# A helical minibinder on the sheet of a Nocardia acyl transferase

The surface that this binder covers is a patch of β-strands and adjoining loops on an acyl transferase from Nocardia. Exposed leucines lie among serines and a glutamine, and a loop at one edge offers a tyrosine ring and accessible backbone. All structures and binding effects described here are inferred by computation, and none has been measured.

Target sequence, possibly a single domain: MTRTTAATTPGETDDGSGSIERPPSGPAALPAAPTSDLPVVSPSVPAAGDHPPAGTAFPGEGIGGDAAEQLQQSVDAGHQPWRLDEDAVARAFVSGRFGWSQPTITHDGPYLAVATGPNGQRVSLQLSQPARKNNGGVWVVESGLWL

Starting binder, 76 residues: DEQLEEFIKEMFKYFFKEGFSSKEVAKIIKSHMKFELKRMSKKQKKYFKKILRKNFSKYASDEEVEELLANFNFDN

Folding the sequences together gives this model.
């Protein structure tokens, strides 16, 4: 019997897409326990209280090489259309990683995004197109830094 | 390559507009790039250093630029 064993997950709606590849637009859809290896950026985010000091780097999505090409093919087929919008990718990333429900994204060009959280916290994000460049290329977060 | 160069230009523009010093911008870039720097070949590091020098020269003296570049540890 294959019972759905997602009973432990808060928000428990589905674990279909895993944590990083879908946009966590809602507060309940957080992939709240991503495996960020950084010092506690995940568990107690984001709210009030402590956050990592300025200058603390964190990994991005880790999407490169063959995975980037496969993501591009999936998006070309109509899946995850938000991947074509660098602001949507930045919002999805910080919403999933930090639980920010309505982050503000600021940048002067497409490769740097500064995301501002609900308590005024800020991170800088490096964005890139790891597969097809230019129009139609998927966007990913390469790295981030607490400001 | 070209995306990296554009990212670096965007970092300079954004953070200097926000009032960060050249030393602060260098630290921010170094932190963002720390794992990428370890994976870069010698040729890639030379291009990256050239990009950094080009952009820092817009905001700092040649002497300060060379000090900032020395702190990037391109030999790692």
């Amino acid at each position: 019997m294959t019972r759905t064993t997602a009973a432990t997950t808060p928000g428990e709606t589905d674990d279909g897409s895993g944590s990083i590849e879908r946009p966590p637009s809602g507060p309940a859809a957080l992939p709240a326990a991503p495996t960020s290896d950084l010092p506690v950026v995940s568990p107690s985010v984001p709210a009030a209280g402590d956050h990592p000091p300025a200058g603390t780097a964190f990994p991005g999505e880790g999407i490169g090489g063959d995975a980037a090409e496969q993501l591009q093919q999936s998006v070309d087929a109509g899946h995850q259309p938000w991947r074509l919008d660098e602001d949507a990718v930045a919002r999805a990333f910080v919403s999933g990683r930090f639980g920010w429900s309505q982050p503000t994204i600021t940048h002067d060009g497409p490769y740097l995004a500064v995301a501002t959280g609900p308590n005024g916290q800020r991170v800088s994000l490096q964005l890139s197109q790891p597969a097809r460049k230019n129009n139609g290329g998927v966007w990913v977060v390469e790295s981030g830094l607490w400001l | 390559d070209e995306q990296l160069e554009e990212f670096i230009k965007e970092m300079f523009k954004y953070f200097f507009k926000e009032g960060f010093s050249s030393k602060e911008v260098a630290k921010i870039i170094k932190s963002h790039m720390k794992f990428e720097l370890k994976r870069m070949s010698k040729k890639q590091k030379k291009y990256f250093k050239k990009i950094l020098r080009k952009n820092f020269s817009k905001y700092a003296s040649d002497e300060e630029v060379e000090e900032l570049l020395a702190n990037f540890n391109f030999d790692n």

On the binder's first helix, Q3, E6 and F7 surround target Y111, E10 hydrogen-bonds to the backbone of target Y111 and L112, and Y14 and F15 cover hydrophobic side chains. On the second, I28 and S31 meet target L145, while H32 hydrogen-bonds to target S124 and S143. Mutations always refer to the binder, and residues numbered above 100 belong to the target. Each round modifies the best design so far, called the working design.

## The tyrosine loop and neighboring strands

Round 1, Q3L+E6R+E18Q, is predicted to destabilize the complex. L3 still lies against target Y111 and reaches K133, but cannot make glutamine's hydrogen bond to the Q129 backbone. A new bond from R6 to Y111 apparently does not compensate.

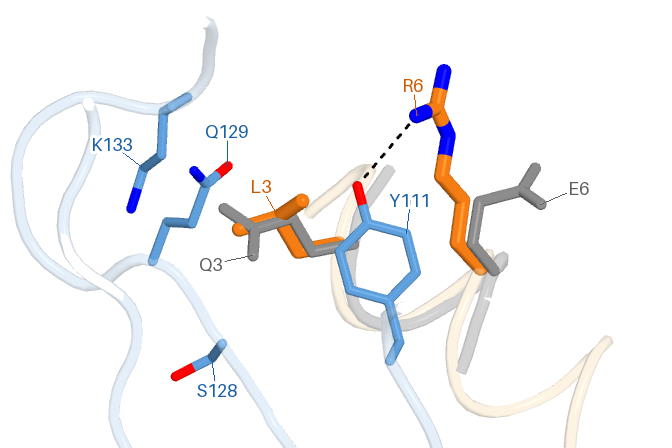
Q3L+E6R beside target Y111, Q129 and K133, with old side chains gray, new ones orange and target residues blue. Each close-up shows one of several predicted models, with close polar atoms joined by dashes; a bond that most other predictions lack is treated as absent in the text.

Round 2, D1Y+E18R+M33Y+E36A, scores far below the working design. None of the replaced residues had much contact with the target, yet H32 loses its packing against S124 and L125 and its bond to the S124 backbone. The damage may be indirect, through a shift of the second helix.

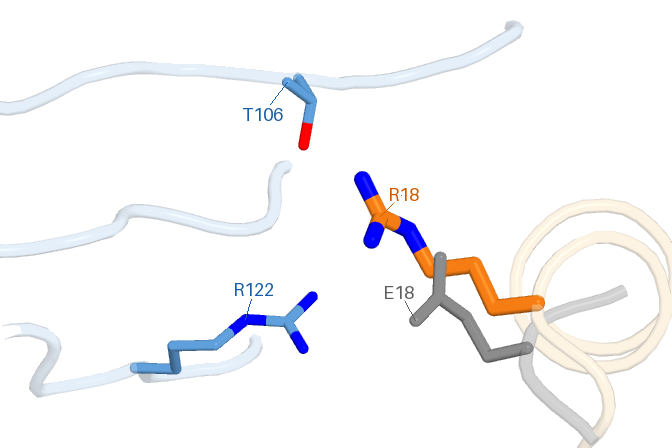
E18R with target T106 and R122.

With L4S+F7W+F15I in round 3, the modelled interaction gets much weaker. F7 had rested on target Y111, L112 and Q126, and F15 on L147. The variant cannot be placed reliably, so disrupted hydrophobic packing is only a plausible explanation.

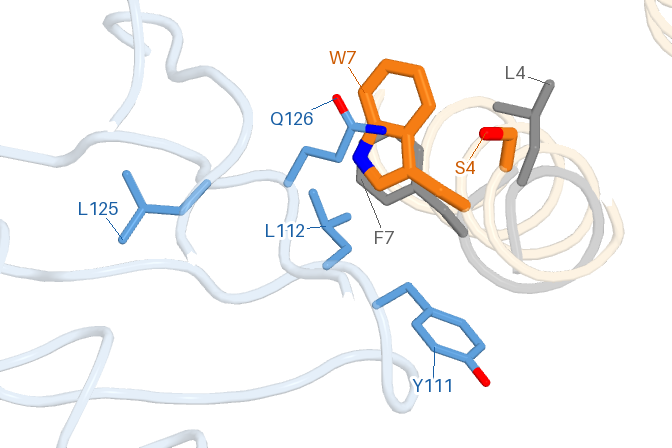
L4S+F7W near target Y111, L112 and Q126.

## The leucine patch and its borders

In round 4, M11L+I28L+S31G is predicted to stabilize the complex. L28 spans target L145 and L147, where isoleucine reached only L145. L11 and G31 make less contact than their predecessors and K13 eases away from target D108, but F15 gains L112. The helices may settle better over the leucines, though no single mutation can be credited. All three enter the working design.

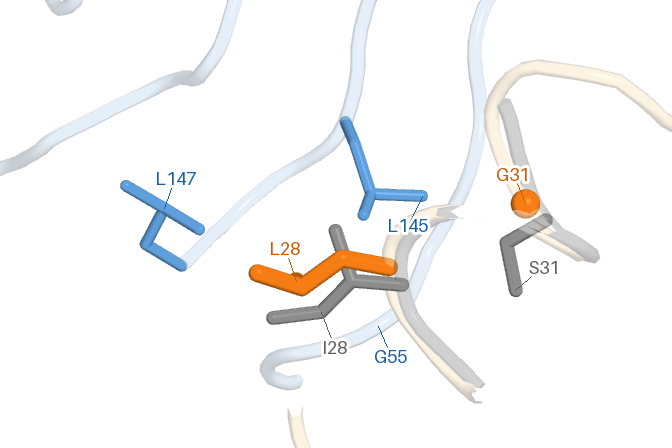
I28L+S31G with target G55, L145 and L147.

Round 5 brings Q3F+F7W+K13V, and the modelled interaction weakens. W7 meets the same target residues as phenylalanine, so the larger ring finds no new partner. F3 reaches K133 but gives up the Q129 backbone bond, echoing round 1.

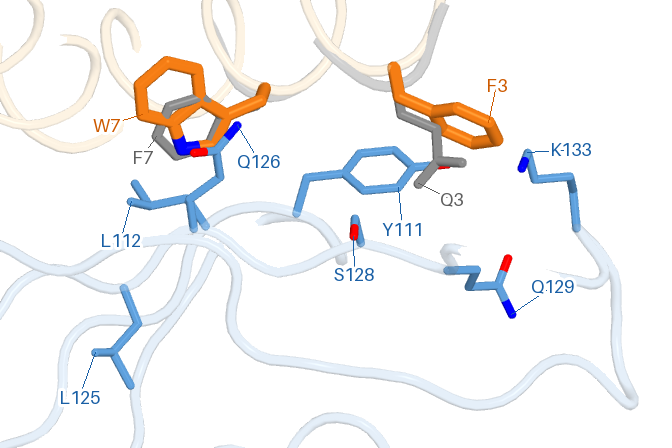
Q3F+F7W around target Y111, Q126, Q129 and K133.

Q3V+L11V+Y14W+F15L, in round 6, scores far below the working design. W14 exchanges target T106 for R122 and L147, while L15 loses L112 and only grazes L147. V3 drops the backbone bond. Extra bulk at position 14 seemingly cannot replace what is lost around it.

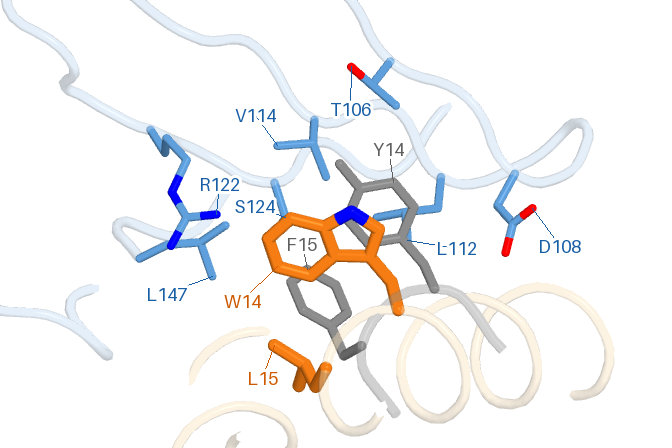
Y14W+F15L among target L112, V114, R122 and L147.

Round 7, L11N+Y14W+E18N, is predicted to destabilize the complex greatly. In the working design, Y14 covers target T106, L112 and V114, and E18 forms a salt bridge with R122. No dependable arrangement emerges for the variant, but removing that charge and putting an amide near L112 could both be costly.

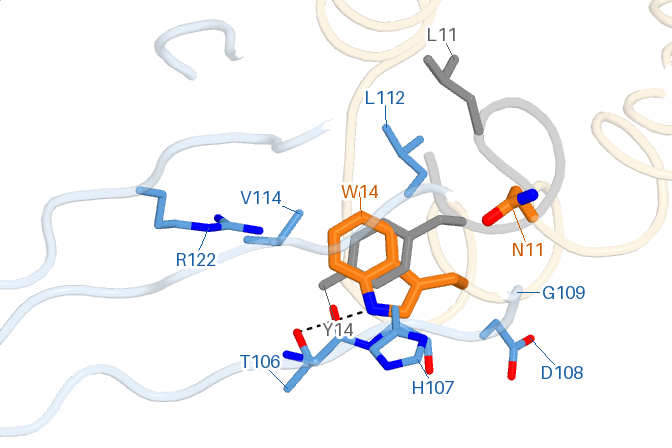
L11N+Y14W near target T106, L112, V114 and R122.

## Around target Q126 and the serines

The modelled interaction gets weaker with Q3L+F7H+G31S in round 8. H7 hydrogen-bonds to target Q126 but leaves L112, and S31 bonds to the backbone of target G55. Meanwhile F15 loses L112 and H32 loses its bond to S143. The new polar contacts appear not to repay these losses.

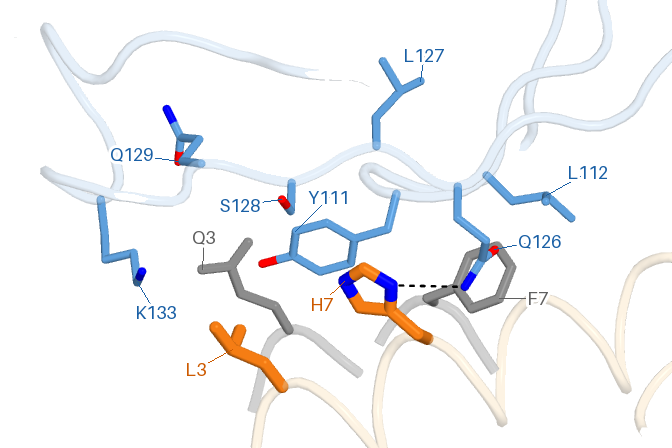
Q3L+F7H with target Y111, L112, Q126 and Q129.

Round 9, E6Q+F7L+L11K+G31L, scores far below the working design. L7 keeps phenylalanine's partners and K11 bonds to target Q126, but Q3 loses its backbone bond and F15 leaves L112. Holding a charged lysine against that leucine may cost more in lost hydration than a hydrogen bond returns.

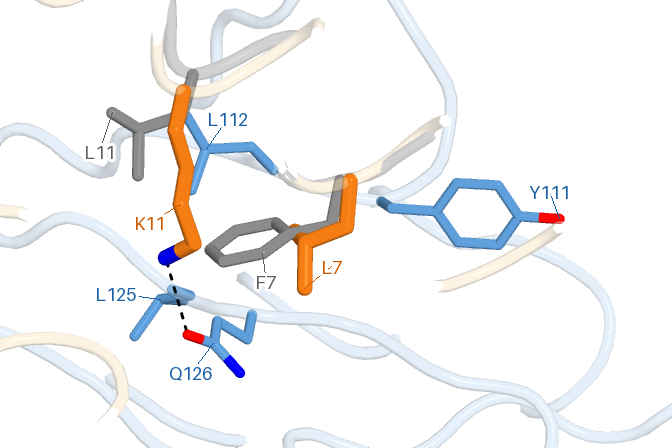
F7L+L11K beside target Y111, L112 and Q126.

In round 10, L11Q+G31N+H32T is predicted to destabilize the complex. Histidine had bonded to target S124 and S143 while lying across both their strands; the shorter threonine only brushes the surface. Y14 and F15 also lose L112, and a bond from N31 to the backbone of target G55 seems insufficient compensation.

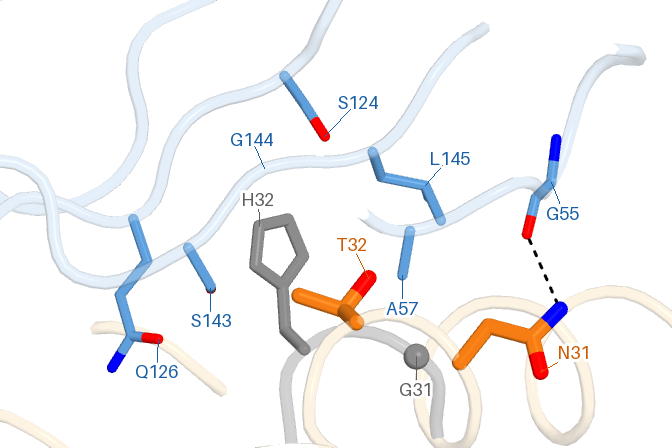
G31N+H32T with target G55, S124, S143 and L145.

## The backbone at target Y111 and L112

Round 11, E10Q+L11M+L28I+G31N, leaves predicted stability about unchanged. Q10 preserves glutamate's bonds to the Y111 and L112 backbone, suggesting that reach and hydrogen bonding matter more here than charge. I28 loses target L147 while N31 bonds to target G55, changes that may offset each other. The mutations are not carried forward.

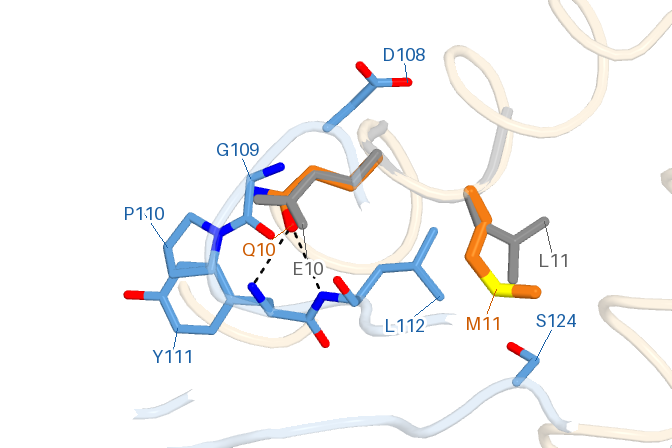
E10Q+L11M along target G109, P110, Y111 and L112.

With Q3V+E6M+E10M+H32V in round 12, the modelled interaction becomes far weaker. The side-chain hydrogen bonds of Q3, E10 and H32 are all made impossible, and the binder's position becomes uncertain. Those directional bonds probably help hold it in register.

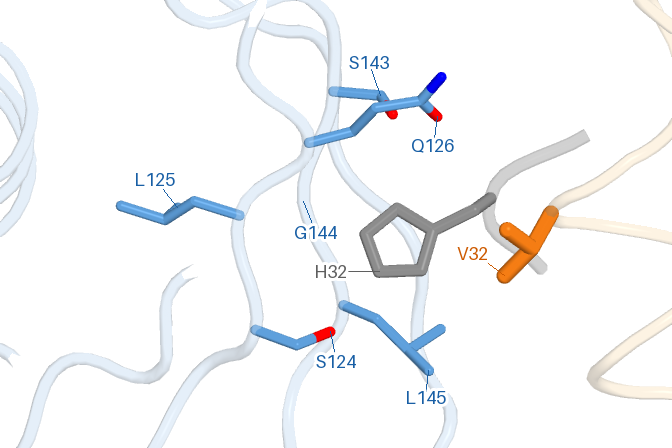
H32V near target S124, Q126 and S143.

Round 13, F7N+E18D+L28I, scores far below the working design. D18 retains the salt bridge with target R122, and I28 still covers L145 and L147. N7 keeps Y111 but loses L112 and Q126, making the missing phenyl ring the likeliest cause.

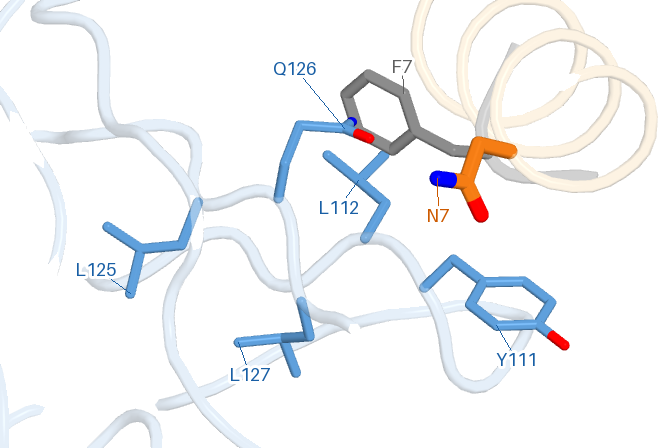
F7N with target Y111, L112 and Q126.

## Across the face of the sheet

Y14R+F15M+E18Y+G31I, in round 14, is predicted to destabilize the complex severely. It removes both aromatic rings at positions 14 and 15 from target L112, along with the salt bridge to R122. Arginine probably suits this hydrophobic patch poorly, although the variant's contacts cannot be determined with confidence.

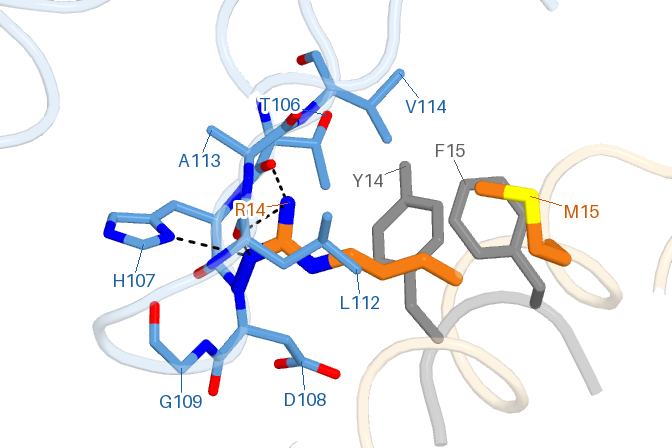
Y14R+F15M near target T106, L112 and V114.

Round 15, Q3N+E6W+K17H+H32L, weakens the modelled interaction. N3 keeps the Q129 backbone bond and W6 stays on Y111, but H17 loses lysine's salt bridge to target D108. L32 occupies part of histidine's site and bonds to S143 through its backbone. Its side chain offers the serines no polar partner, which may add to the loss.

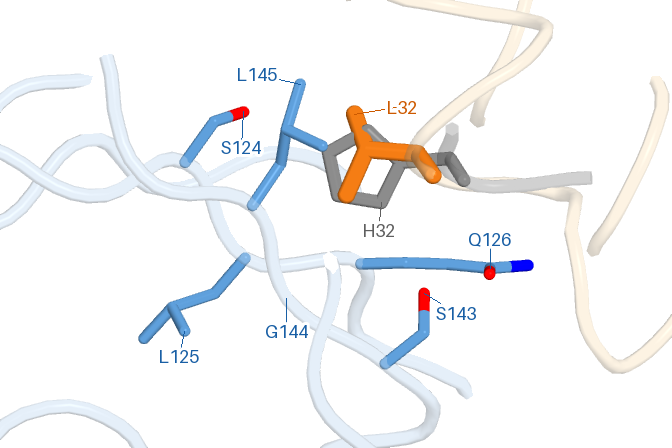
H32L among target S124, S143, G144 and L145.

In round 16, E6Y+F7K+Y14A+F15M scores far below the working design. The aromatic residues that shared target L112 are all replaced, and no trustworthy placement is found. Stripping away that hydrophobic cover is a likely reason.

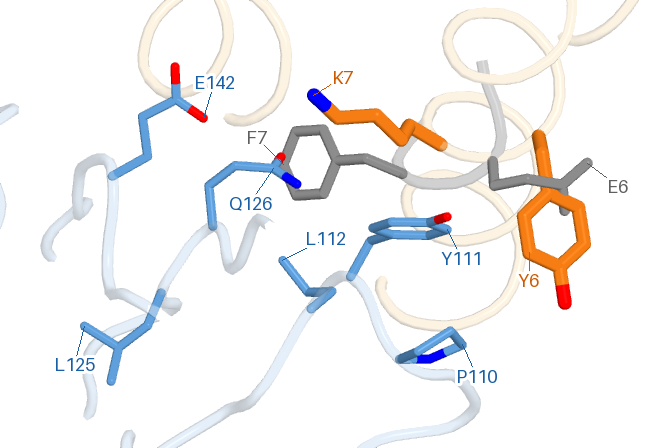
E6Y+F7K near target Y111, L112 and Q126.

Round 17, Y14D+K17H+H32T, makes the modelled interaction much weaker. The new contacts are uncertain, but an acid replaces the ring over target L112 and V114, the partner of D108 is removed, and position 32 is shortened. Both helices may therefore lose their footing.

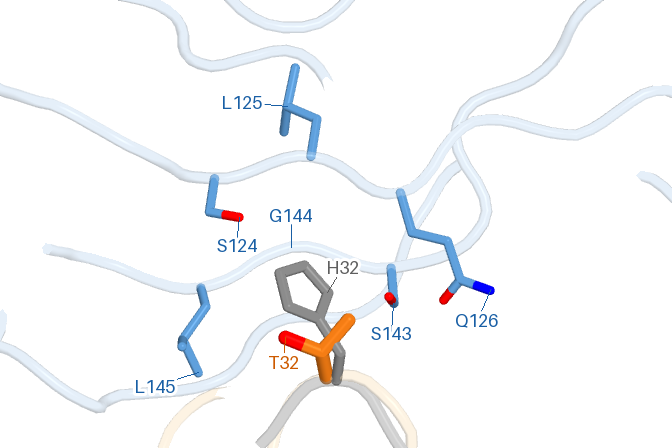
H32T laid onto the working design's pose, with target S124, Q126 and S143.

Round 18, E6M+L28I+I29V+F74L, scores above the working design. M6 lies against target Y111 as glutamate did, and I28 keeps L145 and L147. Positions 29 and 74 have no lasting target contact before or after. Methionine may suit the aromatic ring better, but the contacts do not explain the gain. All four mutations are carried forward.

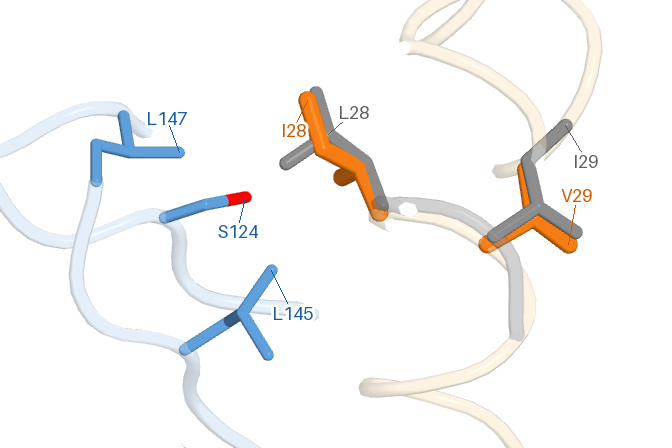
L28I+I29V with target S124, L145 and L147.

In round 19, E10D+Y14Q+F15G is predicted to destabilize the complex greatly. Aspartate, one methylene shorter than glutamate, loses the bonds to the Y111 and L112 backbone. Q14 keeps only L112 of tyrosine's partners, and G15 loses touch with the target. Glycine may also loosen the helix.

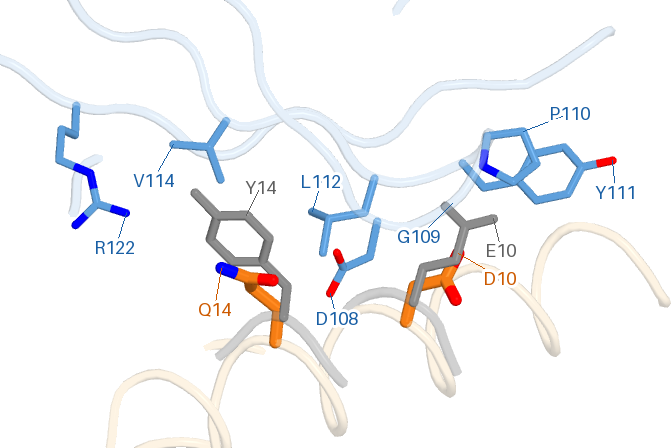
E10D+Y14Q beside target P110, Y111, L112 and V114.

## The whole interface

The best design comes from round 18 and scores far above the start. It carries E6M+M11L+I29V+S31G+F74L, with position 28 back at isoleucine, and its interface is predicted with confidence.

Final binder: DEQLEMFIKELFKYFFKEGFSSKEVAKIVKGHMKFELKRMSKKQKKYFKKILRKNFSKYASDEEVEELLANFNLDN

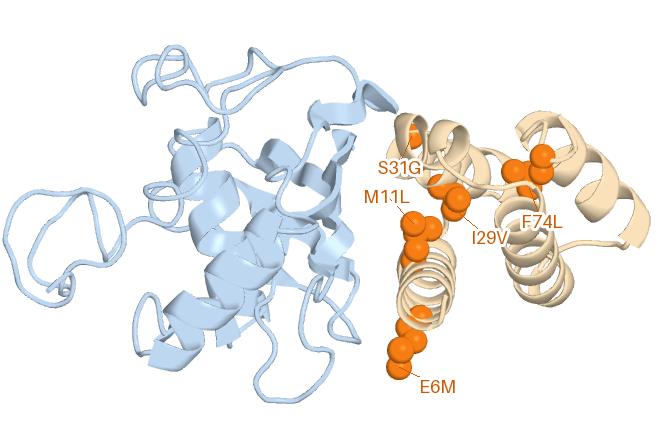
The final complex, with the target pale blue, the binder pale orange and side chains that differ from the start as orange spheres.

The predictions favor a binder that covers target L112 and its neighbors with F7, Y14 and F15, and places isoleucine or leucine at position 28 over L145 and L147. Around this center they favor polar groups of suitable reach: Q3 for the Q129 backbone, glutamate or perhaps glutamine at position 10 for the Y111 and L112 backbone, and H32 for S124 and S143. K17 and E18 complement target D108 and R122 at the rim. Methionine at 6, leucine at 11 and glycine at 31 fit this arrangement, although their separate contributions are unknown because mutations always come in groups.

The predictions disfavor combinations that shrink, enlarge or charge the central aromatics, put polar side chains at position 11, shorten position 10, or replace the hydrogen-bonding side chains at 3, 10 and 32 with hydrophobic ones.